# Editing a nanobody against a bacterial L-lysine 2,3-aminomutase

The target, L-lysine 2,3-aminomutase: MRKREVGTCNRESNSLEHGLAYIEKNRAIDDVILSGGDPLLLDTESIDRILSKLKSFDHVEVIRIHTRVLCTLPSRITDNLVSVLKKYHPLYINTHFNHPLEITDMAASACAMLADAGIPLGCQTVLLKGINDTPEVMTELMKGLIRMRVRPYYLHHPDPVAGTAHLRPSLETGLNIIKSMRGHISGIAIPHYVIDLPGGYGKVPVTPEYIKSLDGNKAVVENYQGHRCQYLF

The starting nanobody, numbered sequentially along its chain: EVQLVESGGGLVQAGESLRLSCAASGSSSSGGTMGWYRQPPGKQREGVAAISKDGGTFYAESVKGRFAISKANAKNTVYLQMNSLRPEDTAVYYCKVFAIRPSYWGQGTQVTVSS

The two are predicted to dock like this:
């Protein structure tokens, strides 16, 4: 087990303590994700204490923070918070944006403060029917993220959760969005479109089929414009 | 080749309402997501509202509950109903058609809200 996620809910402090103790004892864990509640809603002193503890474990190679704060409460990103966070490199922050209209001046400023401090930023987006499920809207979002130095990495197909079926588009919709971007915008702006397999069998990418055949050292490959080429390998 | 013509801007007092309209025309104007952006004096252009081809709407937090975006079927026209206007809503309002290439923008209509 190389990765461990730790919840930071204040009302369940024994869960945090248990997670930290588990990581201390499990030296195979080299990648730690702070998540739950929202880790950046903890006071700055508490964040400093948690990160300091994780850094004291010499087997922990990277710390990641998953937060919605850059979108939902960008004013939380203060000079004081940034001064604490930048002590704990390598530190990565992953955030959430679902629509171009969520990219405000305050969100962009908050992202800039973190990026200027050398903290890499990533984004997860959920594909939502009737909200962001067109090539045009999603492309605008992905370009807006890059402009803020936020790397889009996952575009999630929504989970089949009761009460959210009206927001769940077809897989074809997501595939068409990815196909519309490939070869038309910068590759760093194109997220991995993913599903979570039922039964806890993990997250898998869902991609258009570009390889049309394989025969010996030869493939027929179709590009983003539908042109078929022979590739010798 | 989309042409966008905004109308309905003007000078109003705080608390009043205003309705903007945007007519889209051109050979490739059908079916796309359309929206409204605004540029307040001395500030960058910011998003206001968007409506998808299927009628789904999205609003900037600063206007949610006060502004309503709608469209007329078959007319390629998008409306922005602006209620309970505040001086901070003063801006040039732009209509936009979202596109993978550079998006199409109108020339803008001035909205001024006096206290």
């Amino acid at each position: 087990m190389r990765k461990r996620e730790v919840g930071t809910c204040n009302r369940e402090s024994n869960s945090l303590e248990h997670g930290l103790a588990y990581i201390e004892k499990n030296r195979a864990i080299d990648d730690v994700i702070l998540s739950g509640g929202d880790p950046l809603l903890l006071d700055t002193e508490s964040i400093d204490r948690i990160l300091s503890k994780l850094k004291s474990f010499d087997h922990v190679e990277v710390i990641r923070i998953h937060t919605r704060v850059l979108c939902t409460l960008p004013s939380r990103i203060t000079d004081n918070l940034v001064s604490v966070l930048k002590k704990y490199h390598p530190l990565y922050i992953n955030t959430h944006f679902n629509h171009p209209l969520e990219i405000t001046d305050m969100a962009a400023s908050a992202c800039a403060m973190l990026a200027d401090a050398g903290i890499p930023l990533g984004c997860q987006t959920v594909l939502l029917k009737g909200i962001n499920d067109t090539p045009e809207v999603m492309t605008e979002l992905m370009k807006g993220l890059i402009r803020m130095r936020v790397r889009p990495y996952y575009l999630h197909h929504p989970d089949p959760v009761a009460g959210t079926a009206h927001l769940r588009p077809s897989l074809e919709t997501g595939l068409n969005i990815i196909k519309s971007m490939r070869g038309h915008i910068s590759g760093i702006a194109i997220p991995h479109y993913v599903i979570d397999l039922p039964g806890g069998y993990g997250k898998v990418p869902v991609t258009p089929e570009y390889i049309k055949s394989l025969d010996g050292n030869k493939a027929v490959v179709e590009n983003y414009q539908g042109h078929r080429c022979q590739y010798l390998f | 080749e989309v042409q966008l013509v905004e109308s309905g801007g003007g000078l109003v007092q705080a608390g009043e309402s205003l309705r903007l309209s945007c007519a889209a025309s051109g050979s490739s104007s059908s079916g796309g997501t359309m929206g409204w952006y605004r540029q307040p004096p001395g500030k960058q252009r910011e998003g206001v509202a968007a409506i998808s081809k299927d009628g789904g709407t999205f609003y900037a937090e600063s206007v949610k509950g006060r502004f309503a975006i709608s469209k007329a079927n078959a007319k390629n026209t998008v409306y922005l109903q602006m209620n309970s206007l505040r001086p901070e809503d003063t801006a040039v309002y732009y209509c936009k058609v979202f596109a993978i290439r550079p998006s199409y923008w109108g020339q803008g209509t001035q909205v001024t809200v006096s206290s």

Every structure and binding outcome here is computed rather than measured.

## 1. F98H

The binder's F98, in CDR3, rests against E136, V137 and E140 of the target. How does F98H rate as a modification to predicted binding?

Result: Harmful, most likely. The variant has no reliable docked position. Histidine is smaller and more polar than phenylalanine, and probably covers this helical surface less well. The starting sequence remains the working design.

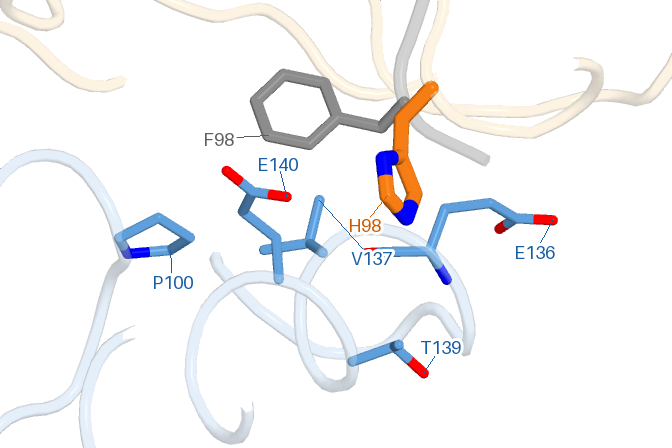
F98H laid onto the earlier pose near target E136, V137 and E140, with the old side chain gray, the new one orange and target residues blue. In every panel, a dashed line is a polar contact in that particular model; the description keeps to bonds found in a majority of the models.

## 2. T33D

In the binder's CDR1, T33 touches the target's V137. How does T33D change predicted affinity?

Result: It probably lowers it, and the complex cannot be modelled with confidence. Aspartate trades threonine's methyl group for a negative charge, a plausible mismatch beside a valine on an otherwise acidic helix. T33 stays.

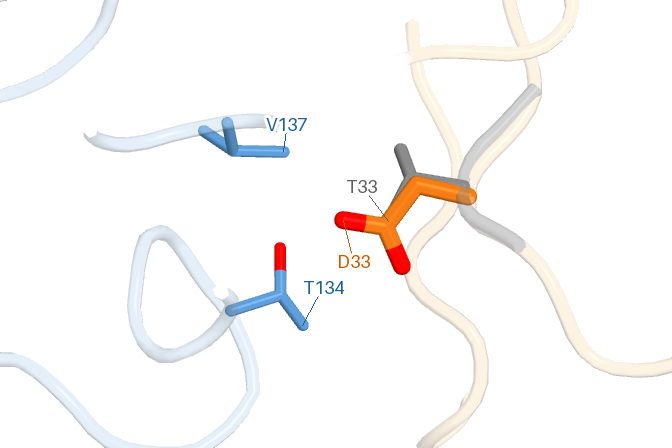
T33D laid onto the earlier pose, beside target T134 and V137.

## 3. K96E

The binder's K96, at the base of CDR3, forms a salt bridge with target E140. Is binding predicted to get worse or better with K96E?

Result: Worse, most likely. No convincing pose emerges. Reversing the charge would remove the salt bridge and leave acid facing acid, so the two sides may repel. The working design keeps K96.

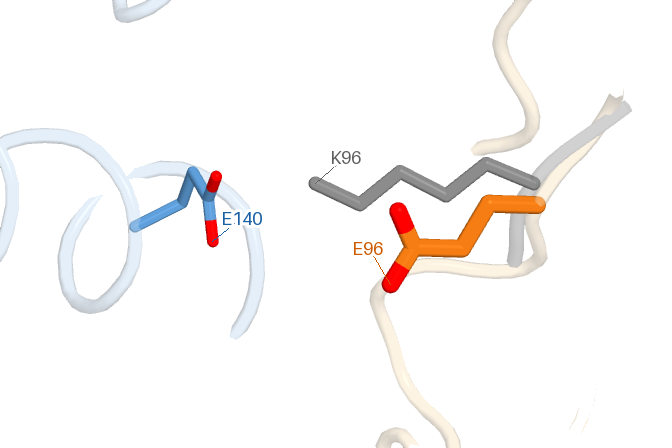
K96E laid onto the earlier pose, with target E140.

## 4. Y59S

The binder's Y59, in CDR2, has no lasting contact with the target. Which direction does modelled binding move with Y59S?

Result: Nowhere; it stays roughly flat. Serine makes no lasting contact either, and although neighboring F58 loses touch with target I131, that seems to cost little. The replacement is not carried forward.

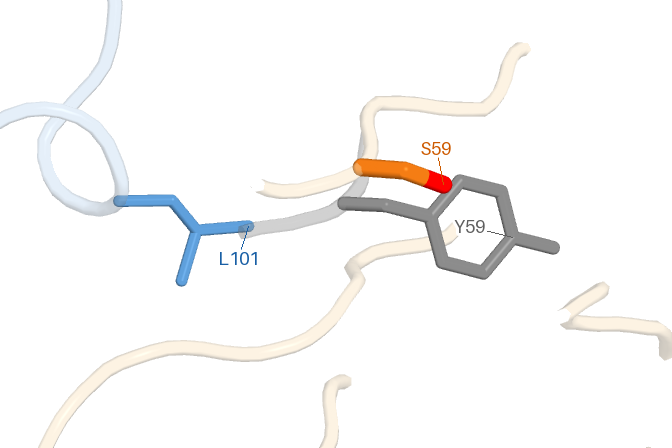
Y59S, shown with target L101.

## 5. I100Q

The binder's I100, in CDR3, lies against target P135, and its backbone hydrogen-bonds to K143. Would you expect I100Q to loosen the binder's hold?

Result: No, it is predicted to tighten it. Q100 touches P135, E136 and T139, and hydrogen-bonds to T139, S180 and the S180 backbone. Glutamine's amide can pair with polar groups as isoleucine's side chain cannot, which likely outweighs the binder's F58 slipping away from target I131. I100Q joins the working design.

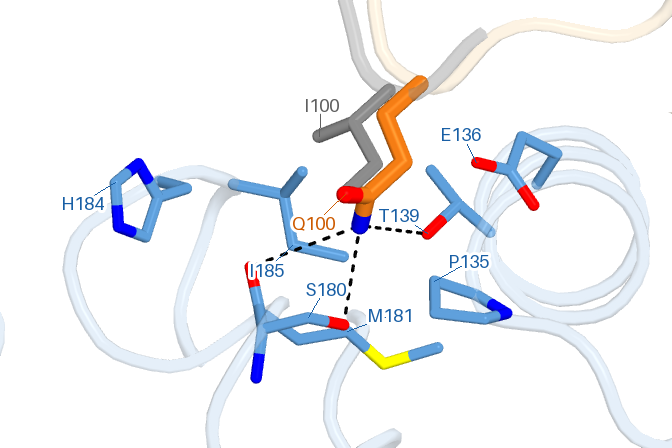
I100Q among target P135, E136, T139 and S180.

## 6. S52F

In the binder's CDR2, S52 hydrogen-bonds to the backbone of target G130. What is the verdict on S52F for predicted binding?

Result: Very harmful, most likely. The model finds no dependable way to dock the variant. Phenylalanine lacks serine's hydroxyl, and its rigid ring may crowd the target's loop. The replacement is dropped.

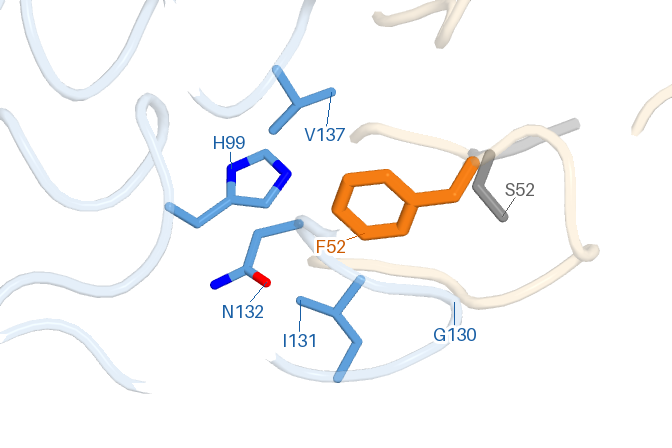
S52F laid onto the earlier pose, near target G130, I131 and N132.

## 7. S52Q

The working design still has S52 and its hydrogen bond to the target's G130 backbone. What does S52Q do to computed affinity?

Result: It probably raises it. Q52 hydrogen-bonds to target D133 and touches T134. Elsewhere, the binder's T33 settles against target E136, bonding through both side chain and backbone, while F98 loses contact with V137. A longer, flexible polar side chain seems to reach a new partner and shift the fit nearby. S52Q is carried forward alongside I100Q.

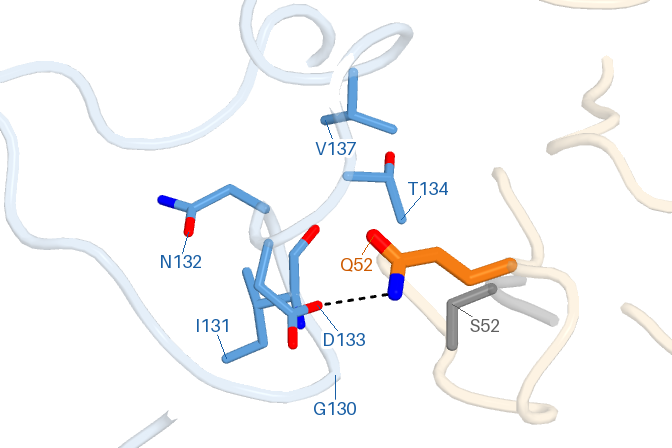
S52Q beside target G130, D133 and T134.

## 8. K96R

The binder's K96 remains paired with target E140 in a salt bridge. Does predicted binding get worse or better with K96R?

Result: Much worse, most likely. R96 still forms the salt bridge, so the contacts do not explain the drop. Arginine's broader tip may fit less comfortably; positive charge alone appears not to be enough. K96 stays.

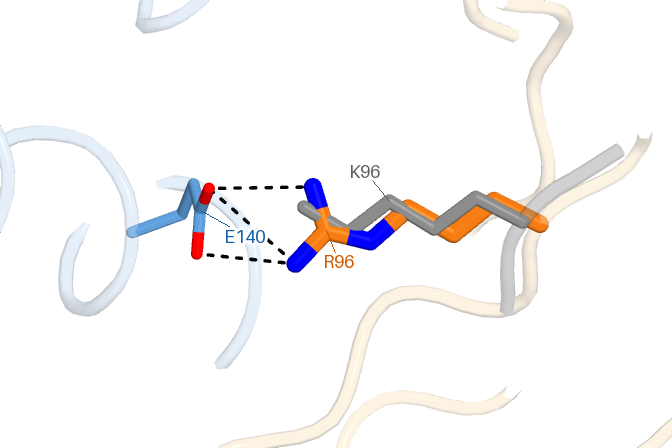
K96R with target E140.

## 9. F58L

In the working design, F58 of CDR2 nestles against the target's H99, L101, E102 and I131. Which way does modelled binding move with F58L?

Result: Sharply downward, with no trustworthy pose. Leucine is hydrophobic too, but it is smaller and branched, and probably cannot span this patch as a flat ring does. F58 is retained.

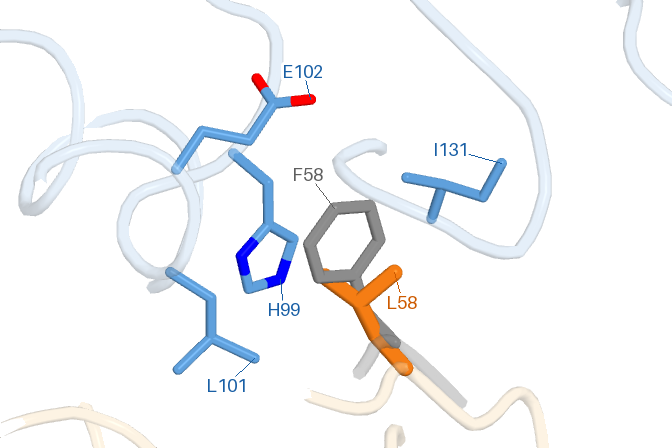
F58L with target H99, L101, E102 and I131.

## 10. F98Q

The binder's F98 now leans on target E136 and E140. Would you expect F98Q to weaken the binder's grip?

Result: Yes, the predicted grip is far looser, and the variant's placement is uncertain. Glutamine could in principle hydrogen-bond to glutamates, but as with histidine, a polar group seems a poor substitute for a nonpolar ring lying across their carbon stems. F98 stays.

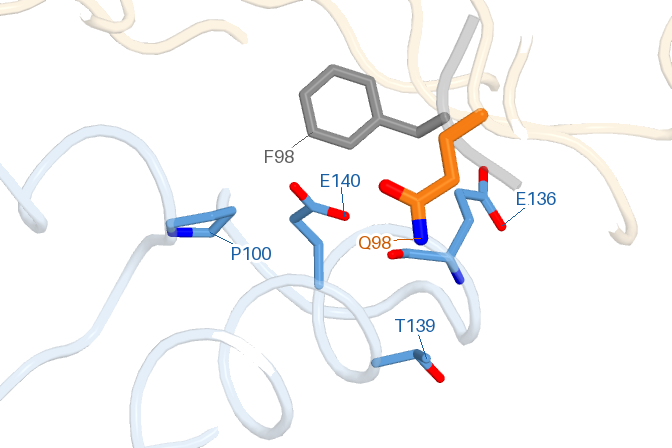
F98Q laid onto the earlier pose, near target E136, T139 and E140.

## 11. P102D

The binder's P102, in CDR3, makes no persistent contact with the target. How does P102D rate for predicted binding?

Result: Beneficial, most likely. D102 makes no persistent contact either, but the binder's R101 no longer sits close to the target's K143, a pairing of positive charges. The effect is probably indirect: removing proline may let the loop relax, or aspartate may draw R101 aside. P102D enters the working design.

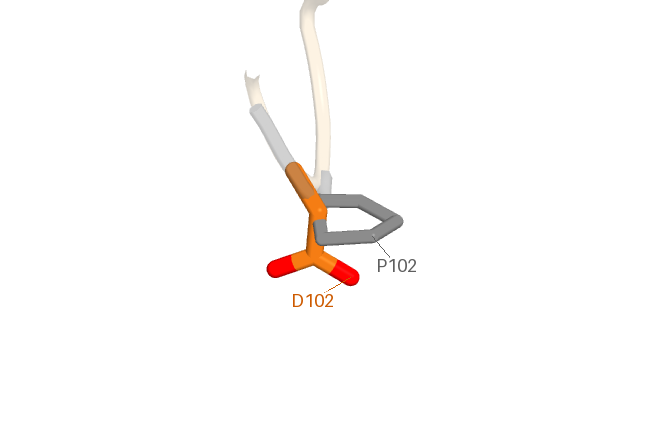
P102D, with no target residue close enough to be drawn.

## 12. Q52S

At this stage the binder's Q52 touches target G130 and hydrogen-bonds to D133. How does Q52S, which restores the original residue, change predicted affinity?

Result: It probably lowers it. Serine touches G130 and bonds to its backbone again, the binder's Y37 gains a hydrogen bond to target E140, and F98 regains V137. However, the D133 bond disappears, along with T33's contacts with E136. That mirrors the S52Q variant and suggests these interactions are worth more than those gained. Q52 stays.

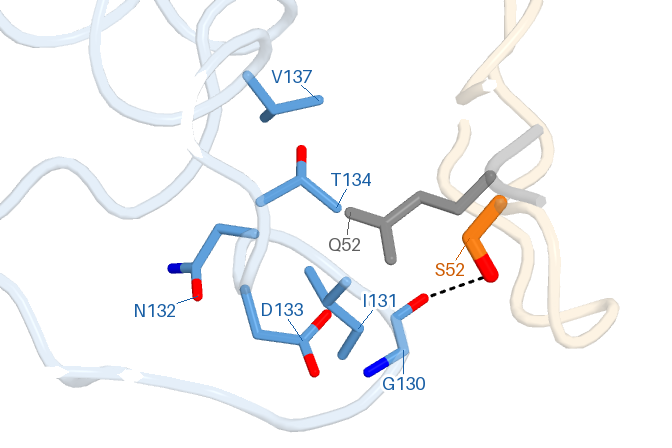
Q52S beside target G130, D133 and T134.

## 13. F58W

The binder's F58 still sits against target H99, L101, E102 and I131. Is binding expected to get worse or better with F58W?

Result: Far worse, most likely, and no credible pose is found. Tryptophan is aromatic but may be too bulky. Together with the leucine variant, this suggests a site sensitive to both size and shape. The working design is unchanged.

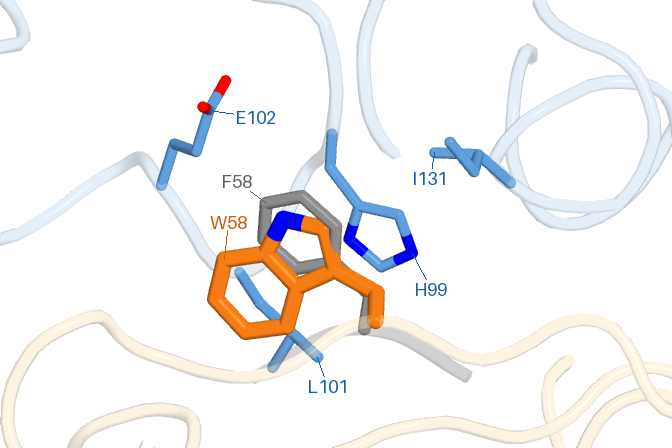
F58W with target H99, L101, E102 and I131.

## 14. F98R

The binder's F98 continues to lie across target E136 and E140. Which direction does computed binding move with F98R?

Result: Steeply downward. The variant cannot be docked with confidence, even though arginine's charge complements glutamate. As with histidine and glutamine, losing the nonpolar ring seems to cost more than any polar pairing repays. F98 is kept.

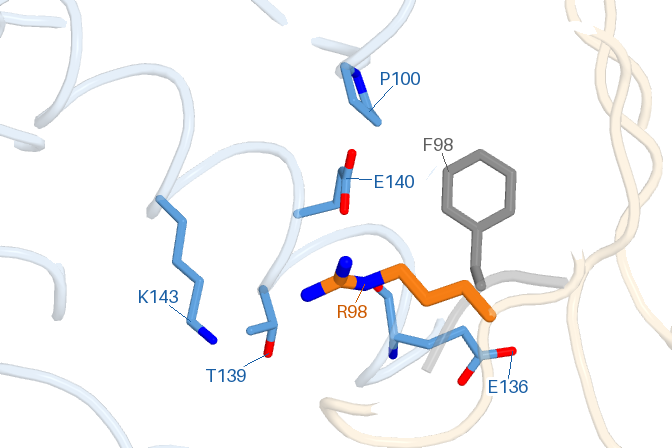
F98R laid onto the earlier pose, near target E136, E140 and K143.

## What this target wants

The best design carries S52Q, I100Q and P102D. It is predicted to bind far better than the starting nanobody, with moderate confidence in the modelled interface.

Its sequence: EVQLVESGGGLVQAGESLRLSCAASGSSSSGGTMGWYRQPPGKQREGVAAIQKDGGTFYAESVKGRFAISKANAKNTVYLQMNSLRPEDTAVYYCKVFAQRDSYWGQGTQVTVSS

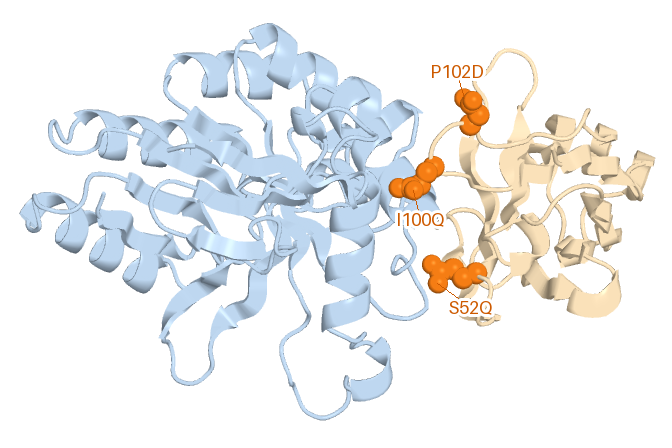
The whole final complex, with the target pale blue, the binder pale orange and the side chains that differ from the start as orange spheres.

The predictions favor phenylalanine at binder position 58, against the target's H99, L101, E102 and I131, and at 98, across E136 and E140. They also favor lysine specifically at 96, paired with E140, and threonine over aspartate at 33, beside E136 and V137. The framework residues Y37 and Q44 touch target L101 and D105, but are untested.

The modelled gains come from glutamines that reach polar target groups, D133 from position 52 and T139 and S180 from position 100, and from aspartate at 102, which may ease a nearby repulsion.

The predictions argue against acids at 33 or 96, a bulky ring at 52 and polar replacements at 98. Even conservative replacements such as K96R, F58L and F58W fare poorly, so matching a residue's chemical class appears insufficient at those positions.